# A nanobody against a Pseudomonas prophage protein

The target was a prophage protein from Pseudomonas: MDNESLLVHACESLASASIMTSDIAAYVDSPQRQTILAIQQIIMLAELAVNRVLDNVEGTRTPAHS

The starting nanobody, numbered sequentially rather than by an antibody scheme, was: QVQLQESGGGSVQAGGSLKLSCAASGRSFRTYIVGWFRQAPGQDREFVATILRLGGAYYADSVKGRFTISRDNAKNTGYLQMNSLKPEDTAVYYCAAGKLSGIRTPDGYEYWGQGTQVTVSS

The two are predicted to dock like this:
Amino acid sequence: MDNESLLVHACESLASASIMTSDIAAYVDSPQRQTILAIQQIIMLAELAVNRVLDNVEGTRTPAHS
Amino acid sequence: QVQLQESGGGSVQAGGSLKLSCAASGRSFRTYIVGWFRQAPGQDREFVATILRLGGAYYADSVKGRFTISRDNAKNTGYLQMNSLKPEDTAVYYCAAGKLSGIRTPDGYEYWGQGTQVTVSS
Repeated sequence: MDNESLLVHACESLASASIMTSDIAAYVDSPQRQTILAIQQIIMLAELAVNRVLDNVEGTRTPAHS
Repeated sequence: QVQLQESGGGSVQAGGSLKLSCAASGRSFRTYIVGWFRQAPGQDREFVATILRLGGAYYADSVKGRFTISRDNAKNTGYLQMNSLKPEDTAVYYCAAGKLSGIRTPDGYEYWGQGTQVTVSS
């Protein structure tokens, strides 16, 4: 499996987790809501990092075979 | 450097259907989340639908069951099928692309189309 495909799957997993935590936060009261939103922030920071690596792989990847 | 261009807007009677297209150029759509927003006069942009890179779809409650978002990465195109249209669906519809999971707000999207008008008459 190539690195771009791995990173796309990782981004999708992180995005899905972030969306699920956001959706659950609407049904949970404080202080548990605050904990859920903090978890979402951690996930979003990881998502930003993985997206940055994906951008670098996209920009340097060549489809040509050597 | 993704450029987005919407098409397929127009006028229909209530109960009718329209299919919007969002053609991307410059770079592949494959790594982007694609969203649709709409803006009625005097209101802020409202989330309509989003499709993730691998096909997970999310909808606003007001359109759920009536609208279907899809994508064709080979054609670099996103779609919004709008069925059972209501006068309250009247708005300018915007296609957007981004990489952030804040899918329900405009801030999560980096690239935007120019908008296409949808008008639903009673």

All structures and changes in binding described here came from computation, not from measurement.

## CDR2 beside the target's Ile19

The first mutant changed the binder's Tyr58 to Asn. The tyrosine, in CDR2, had rested against the target's Ile19. The predicted effect on binding to the target was an impairment, so the starting design remained the reference, the best design so far and the parent of the next mutant. Asn58 made no lasting contact, and the salt bridge from the binder's Arg104 to the target's Asp23 also disappeared. A short, polar amide probably could not cover the isoleucine as the ring had.

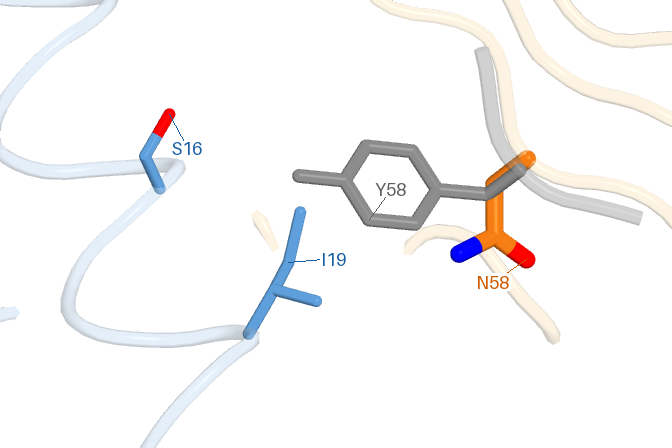
Tyr58 to Asn near the target's Ser16 and Ile19, with the old side chain gray, the new one orange and target residues blue. Here and below, any dashes link polar atoms that lie close in one sampled model; the description keeps to bonds found in a majority of the models.

## CDR3 near the target's Glu47 and Asn51

In CDR3, the binder's Ser101 lay against the target's Ala15 and hydrogen-bonded to Ser18 and Glu47, with a backbone bond to Glu47 as well. When Ser101 to Gly was introduced, the computed verdict was improved binding, and this mutant became the reference. Gly101 kept only the backbone bond. Elsewhere, the binder's Arg53 gained a hydrogen bond to the target's Asn51, and the binder's Leu100 settled against Glu47. Glycine's small size and backbone freedom may have let the loop seat better, outweighing the lost hydroxyl.

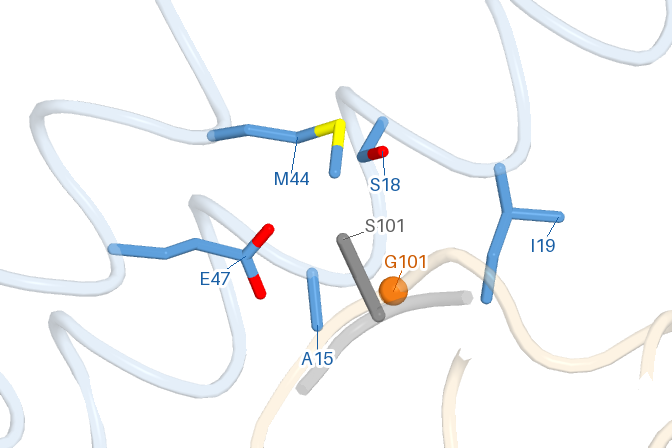
Ser101 to Gly, with the target's Ala15, Ser18 and Glu47.

The next substitution was Lys99 to Arg. The binder's lysine had packed against the target's Asn51, bonded to it through the backbone and formed a salt bridge with Asp55. With arginine, the binder was predicted to be on par with the reference, and lysine was retained. Arg99 made the same contacts, suggesting that either long, positive side chain could serve.

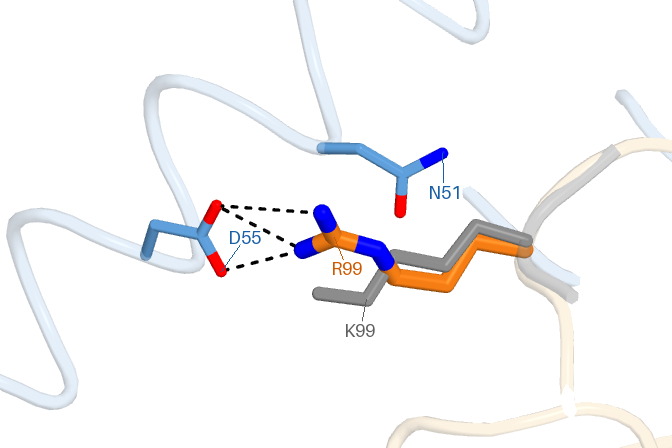
Lys99 to Arg beside the target's Asn51 and Asp55.

Gly101 to Leu replaced the binder's glycine, whose only contact was its backbone bond to the target's Glu47. Relative to the reference, modelled affinity was greatly lowered. Leu101 touched the target's Ala15, Ser18, Ile43, Met44 and Glu47, but the backbone bond was gone. Its bulk probably displaced the loop: a longer list of contacts did not mean a better fit.

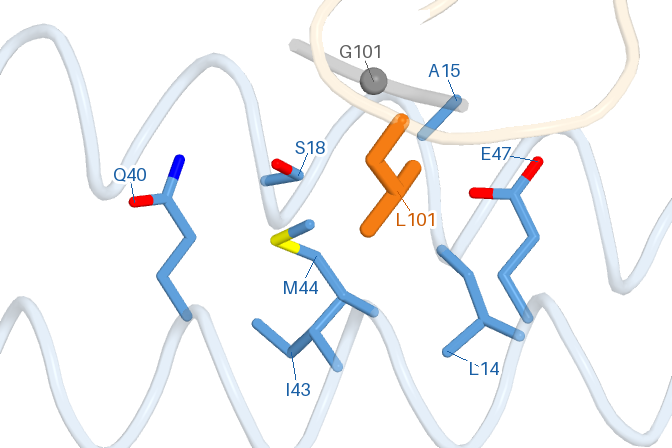
Gly101 to Leu among the target's Ala15, Ser18, Ile43, Met44 and Glu47.

## CDR2 along the helix from the target's Val8 to Ile19

Tyr58 to Gln exchanged the binder's ring, which lay on the target's Ile19, for a flexible amide. The expected result was poorer binding to the target, and tyrosine stayed. Gln58 still reached Ile19, but the salt bridge between the binder's Arg104 and the target's Asp23 was lost, as with asparagine. Merely touching Ile19 was apparently not enough.

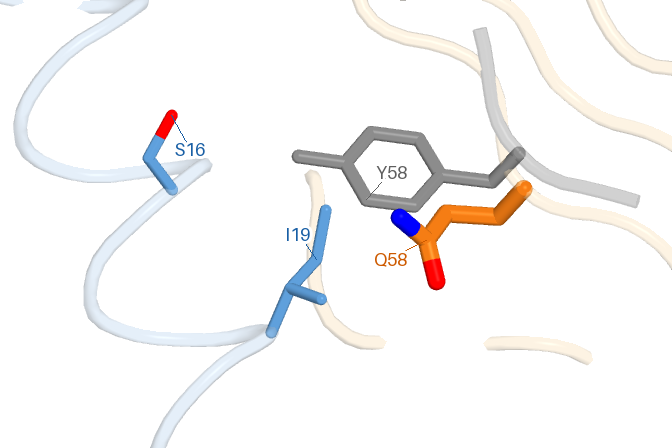
Tyr58 to Gln, with the target's Ser16 and Ile19.

The binder's Arg53 lay along the target's Val8, Cys11 and Glu12, held Glu12 by a salt bridge and a backbone hydrogen bond, and also bonded to Asn51. With Arg53 to Met, the predicted verdict was a large impairment. Met53 preserved the backbone bond and the packing on Cys11 and Glu12, but lost the rest. New contacts, from the binder's Leu52 to the target's Ala15 and from the binder's Gly56 backbone to Glu12, did not compensate. Methionine could plausibly imitate arginine's stalk but not its charged, hydrogen-bonding tip.

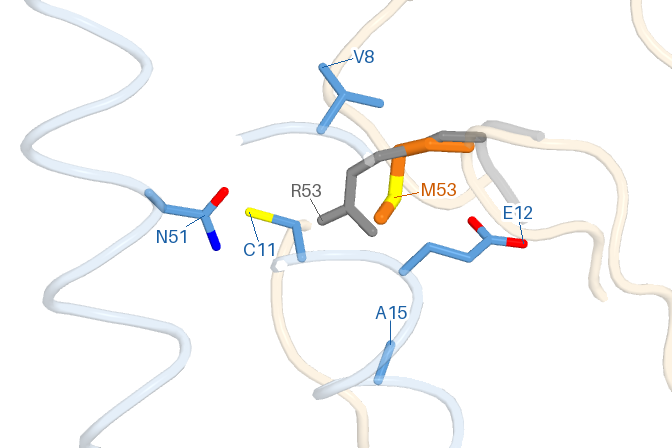
Arg53 to Met near the target's Val8, Cys11, Glu12 and Asn51.

Arg53 to Ile put a branched hydrocarbon in place of the same link to the target's Glu12 and Asn51. This nanobody was computed to be a far poorer binder than the reference, so arginine was kept. It could not be placed reliably on the target, leaving no contacts to interpret, although the result again fitted a need for arginine's reach and charge.

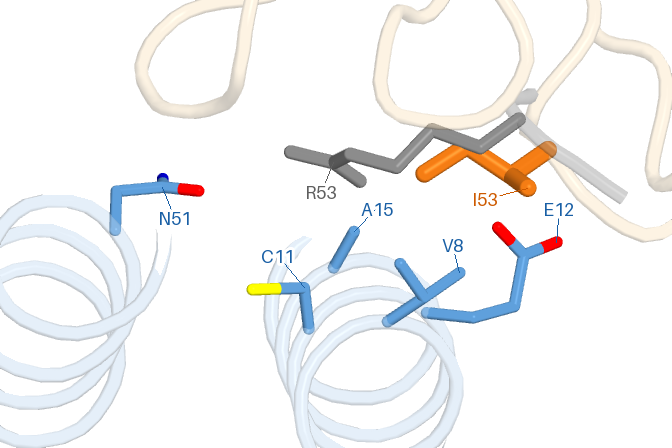
Arg53 to Ile, shown with the target's Val8, Cys11, Glu12 and Asn51.

## The loops facing the target's Ala15, Ile19 and Asp23

Arg104 to Ser shortened the CDR3 residue that formed a salt bridge with the target's Asp23. Predicted affinity fell far below that of the reference. Ser104 had no persistent contact with the target, probably because it was too short to span the gap.

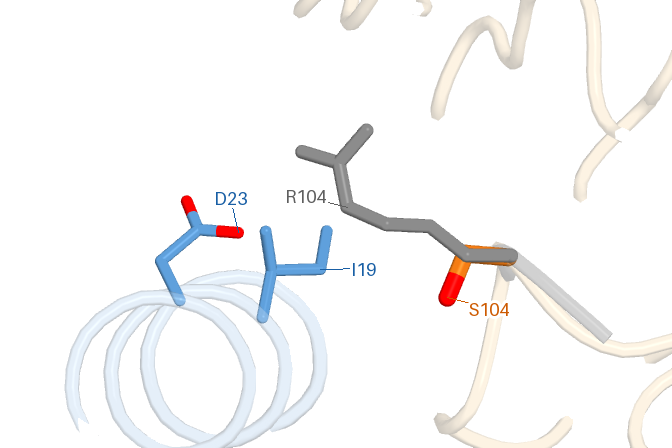
Arg104 to Ser, with the target's Ile19 and Asp23.

Gly101 to Arg placed a long, positive side chain where the binder's backbone bonded to the target's Glu47. The modelled effect on binding was a severe impairment. No dependable arrangement of the complex emerged. An opposite charge near Glu47 might have looked attractive, but there was probably no room for it.

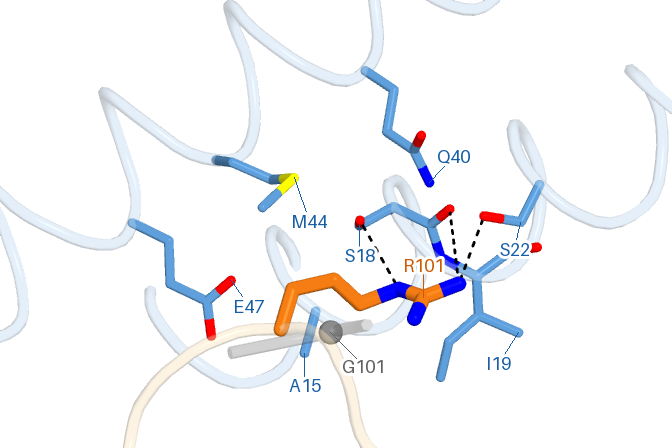
Gly101 to Arg amid the target's Ala15, Ser18, Met44 and Glu47.

In CDR1, the binder's Ile33 only grazed the target's Ala15. When Ile33 to Leu was introduced, the prediction was essentially no change in binding, and the reference stood. Leu33 formed no stable contact, so this marginal position seemed to contribute little with either isomer.

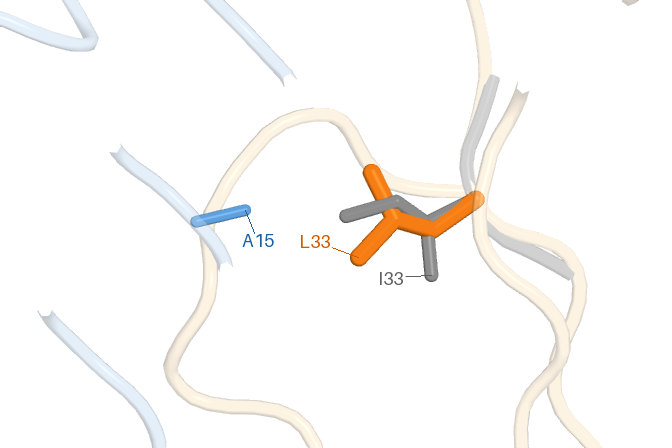
Ile33 to Leu near the target's Ala15.

Gly101 to Glu brought a negative side chain to the site of the backbone bond with the target's Glu47. The mutant was expected to bind much more weakly than the reference. Its position on the target was uncertain. Repulsion from Glu47 may have contributed, but since neutral and positive replacements had also fared badly, crowding was the simpler inference.

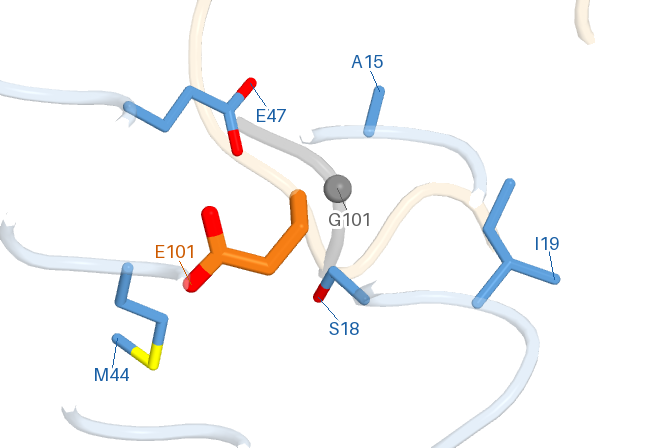
Gly101 to Glu, with the target's Ala15, Ser18, Met44 and Glu47.

Arg104 to Asn replaced the binder's salt-bridge partner for the target's Asp23 with a neutral amide. Compared with the reference, computed affinity dropped steeply. No trustworthy structure was obtained to explain this, though asparagine, like serine, may have lacked the necessary reach.

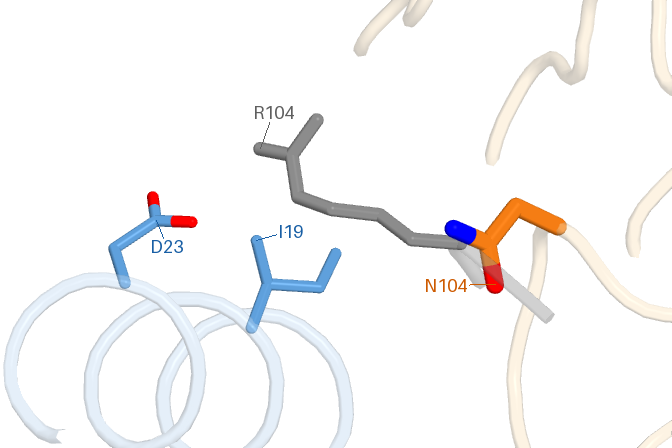
Arg104 to Asn, shown with the target's Ile19 and Asp23.

Tyr58 to Met swapped the binder's aromatic ring on the target's Ile19 for a flexible hydrophobic chain. Binding to the target was predicted to suffer greatly. Met58 still lay against Ile19, but the binder's Ile103 no longer did. Each replacement of Tyr58 had cost a CDR3 contact, suggesting that the ring also helped to position that loop.

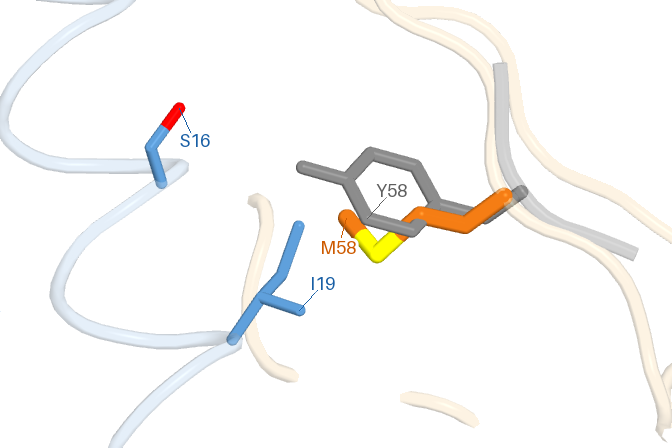
Tyr58 to Met beside the target's Ser16 and Ile19.

Gly101 to Asn added a modest, neutral side chain at the binder's backbone link to the target's Glu47. The computed verdict was much weaker binding, and glycine remained. Asn101 leaned on the target's Met44 and lost the bond to Glu47. Even this side chain appeared too large for a close approach.

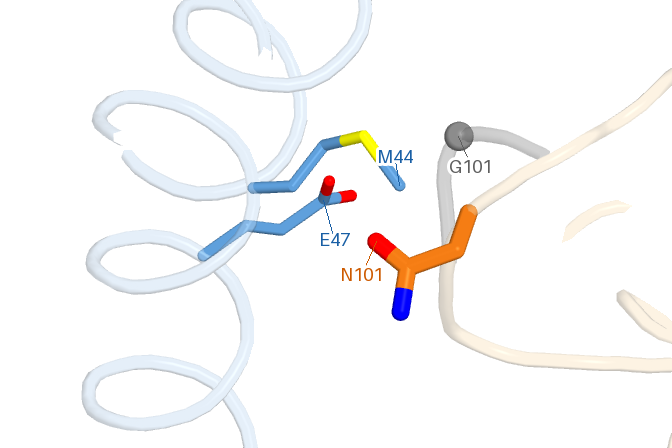
Gly101 to Asn near the target's Met44 and Glu47, with the old binder superimposed on the new pose.

Leu52 to Ser altered a CDR2 residue that packed against the target's Glu12 and Ile19. The result was a far poorer predicted binder than the reference. The complex could not be modelled with confidence, so the cause was uncertain, but a small polar residue would offer little of leucine's nonpolar surface.

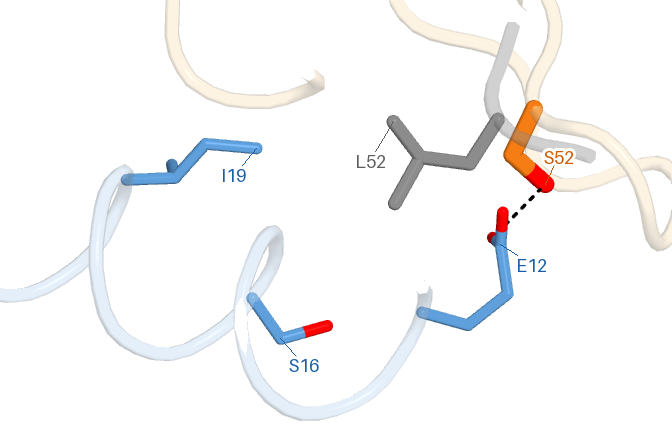
Leu52 to Ser, with the target's Glu12, Ser16 and Ile19.

Arg104 to Tyr put an uncharged aromatic residue in place of the binder's salt bridge to the target's Asp23. Relative to the reference, predicted affinity was raised, and this mutant, carrying Gly101 and Tyr104, became the new reference. Tyr104 hydrogen-bonded to Asp23 and packed against the target's Ile19, Ser22 and Asp23. Positive charge was therefore dispensable here. Tyrosine probably succeeded because it was long enough to reach the aspartate while laying a broad ring on the helix.

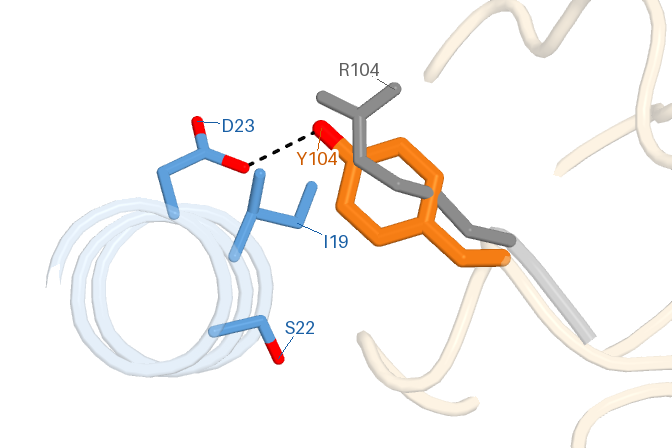
Arg104 to Tyr against the target's Ile19, Ser22 and Asp23.

## CDR1 near the target's Glu4 and Glu58

Ser28 to Lys changed a CDR1 residue that just brushed the target's Glu58. For binding to the target, the prediction was a wash, and the substitution was not carried forward. Lys28 packed against the target's Glu4 and Glu58, with a salt bridge to the former and a backbone hydrogen bond to the latter. These gains did not explain the outcome; the cost of desolvating and ordering a lysine may have cancelled them.

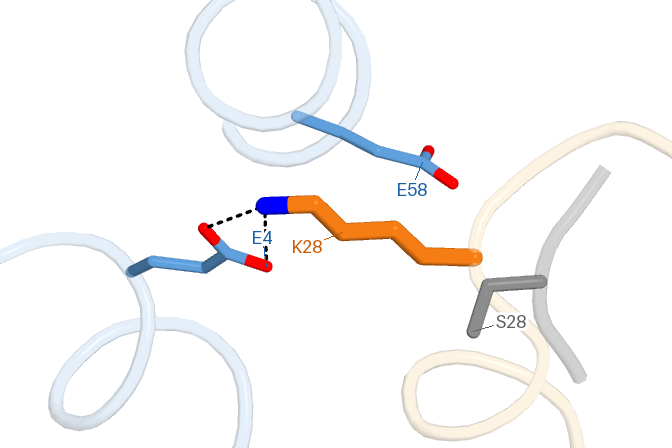
Ser28 to Lys, with the target's Glu4 and Glu58.

## CDR3 near the target's Ser18

The binder's Gly102 made only glancing contact with the target's Ser18. When Gly102 to Leu was introduced, the modelled verdict was improved binding, and the mutant became the reference. Leu102 merely skimmed the target's Ser18 and Gln40, so direct contacts did not account for the gain. Leucine may have made the loop less mobile.

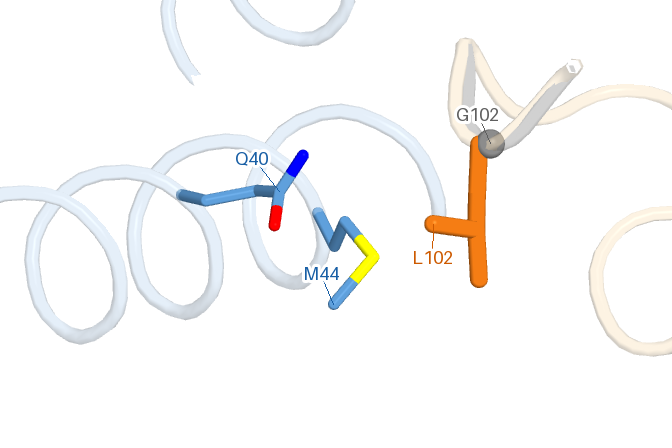
Gly102 to Leu near the target's Gln40 and Met44.

## The whole interface

The best design combined Ser101 to Gly, Gly102 to Leu and Arg104 to Tyr, all in CDR3. It was predicted to bind far better than the starting nanobody, and its interface was modelled with confidence.

Its sequence was: QVQLQESGGGSVQAGGSLKLSCAASGRSFRTYIVGWFRQAPGQDREFVATILRLGGAYYADSVKGRFTISRDNAKNTGYLQMNSLKPEDTAVYYCAAGKLGLIYTPDGYEYWGQGTQVTVSS

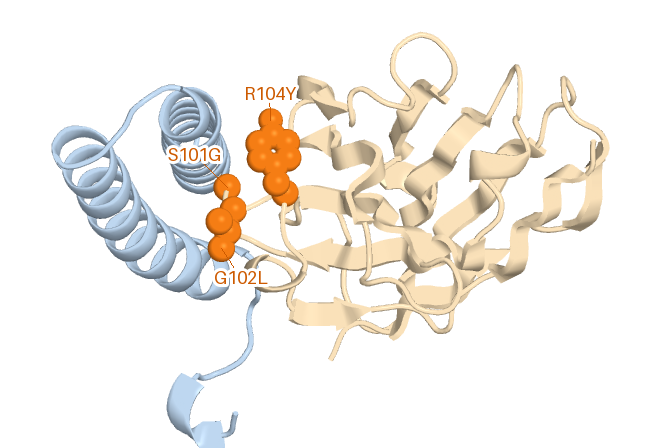
The final complex, with the target pale blue, the binder pale orange and the side chains that differ from the start as orange spheres.

The predictions favored a binder that surrounded the target's Ile19 with large nonpolar or aromatic side chains: Leu52, Tyr58, Ile103 and Tyr104. Tyrosine did best among the residues tried at binder positions 58 and 104, and at 104 it also supplied a hydrogen bond to the target's Asp23. At binder position 101 they favored glycine, with its backbone bonded to the target's Glu47, whereas neighboring position 102 benefited from leucine.

They also favored arginine at binder position 53, linking the target's Glu12 and Asn51, and accepted either lysine or arginine at position 99, opposite the target's Asp55. The binder's Arg27 and Arg30 formed further salt bridges, and its Thr31, Leu54 and Leu100 added packing, but these positions were never varied, so their preferences remained unknown.

The changes to avoid in the binder, according to the predictions, were adding a side chain at 101, putting a hydrophobic residue in place of Arg53, removing the ring at 58, and using short polar residues at 52 or 104. Extra contacts alone, as with Lys28 or Leu101, were no assurance of better predicted binding.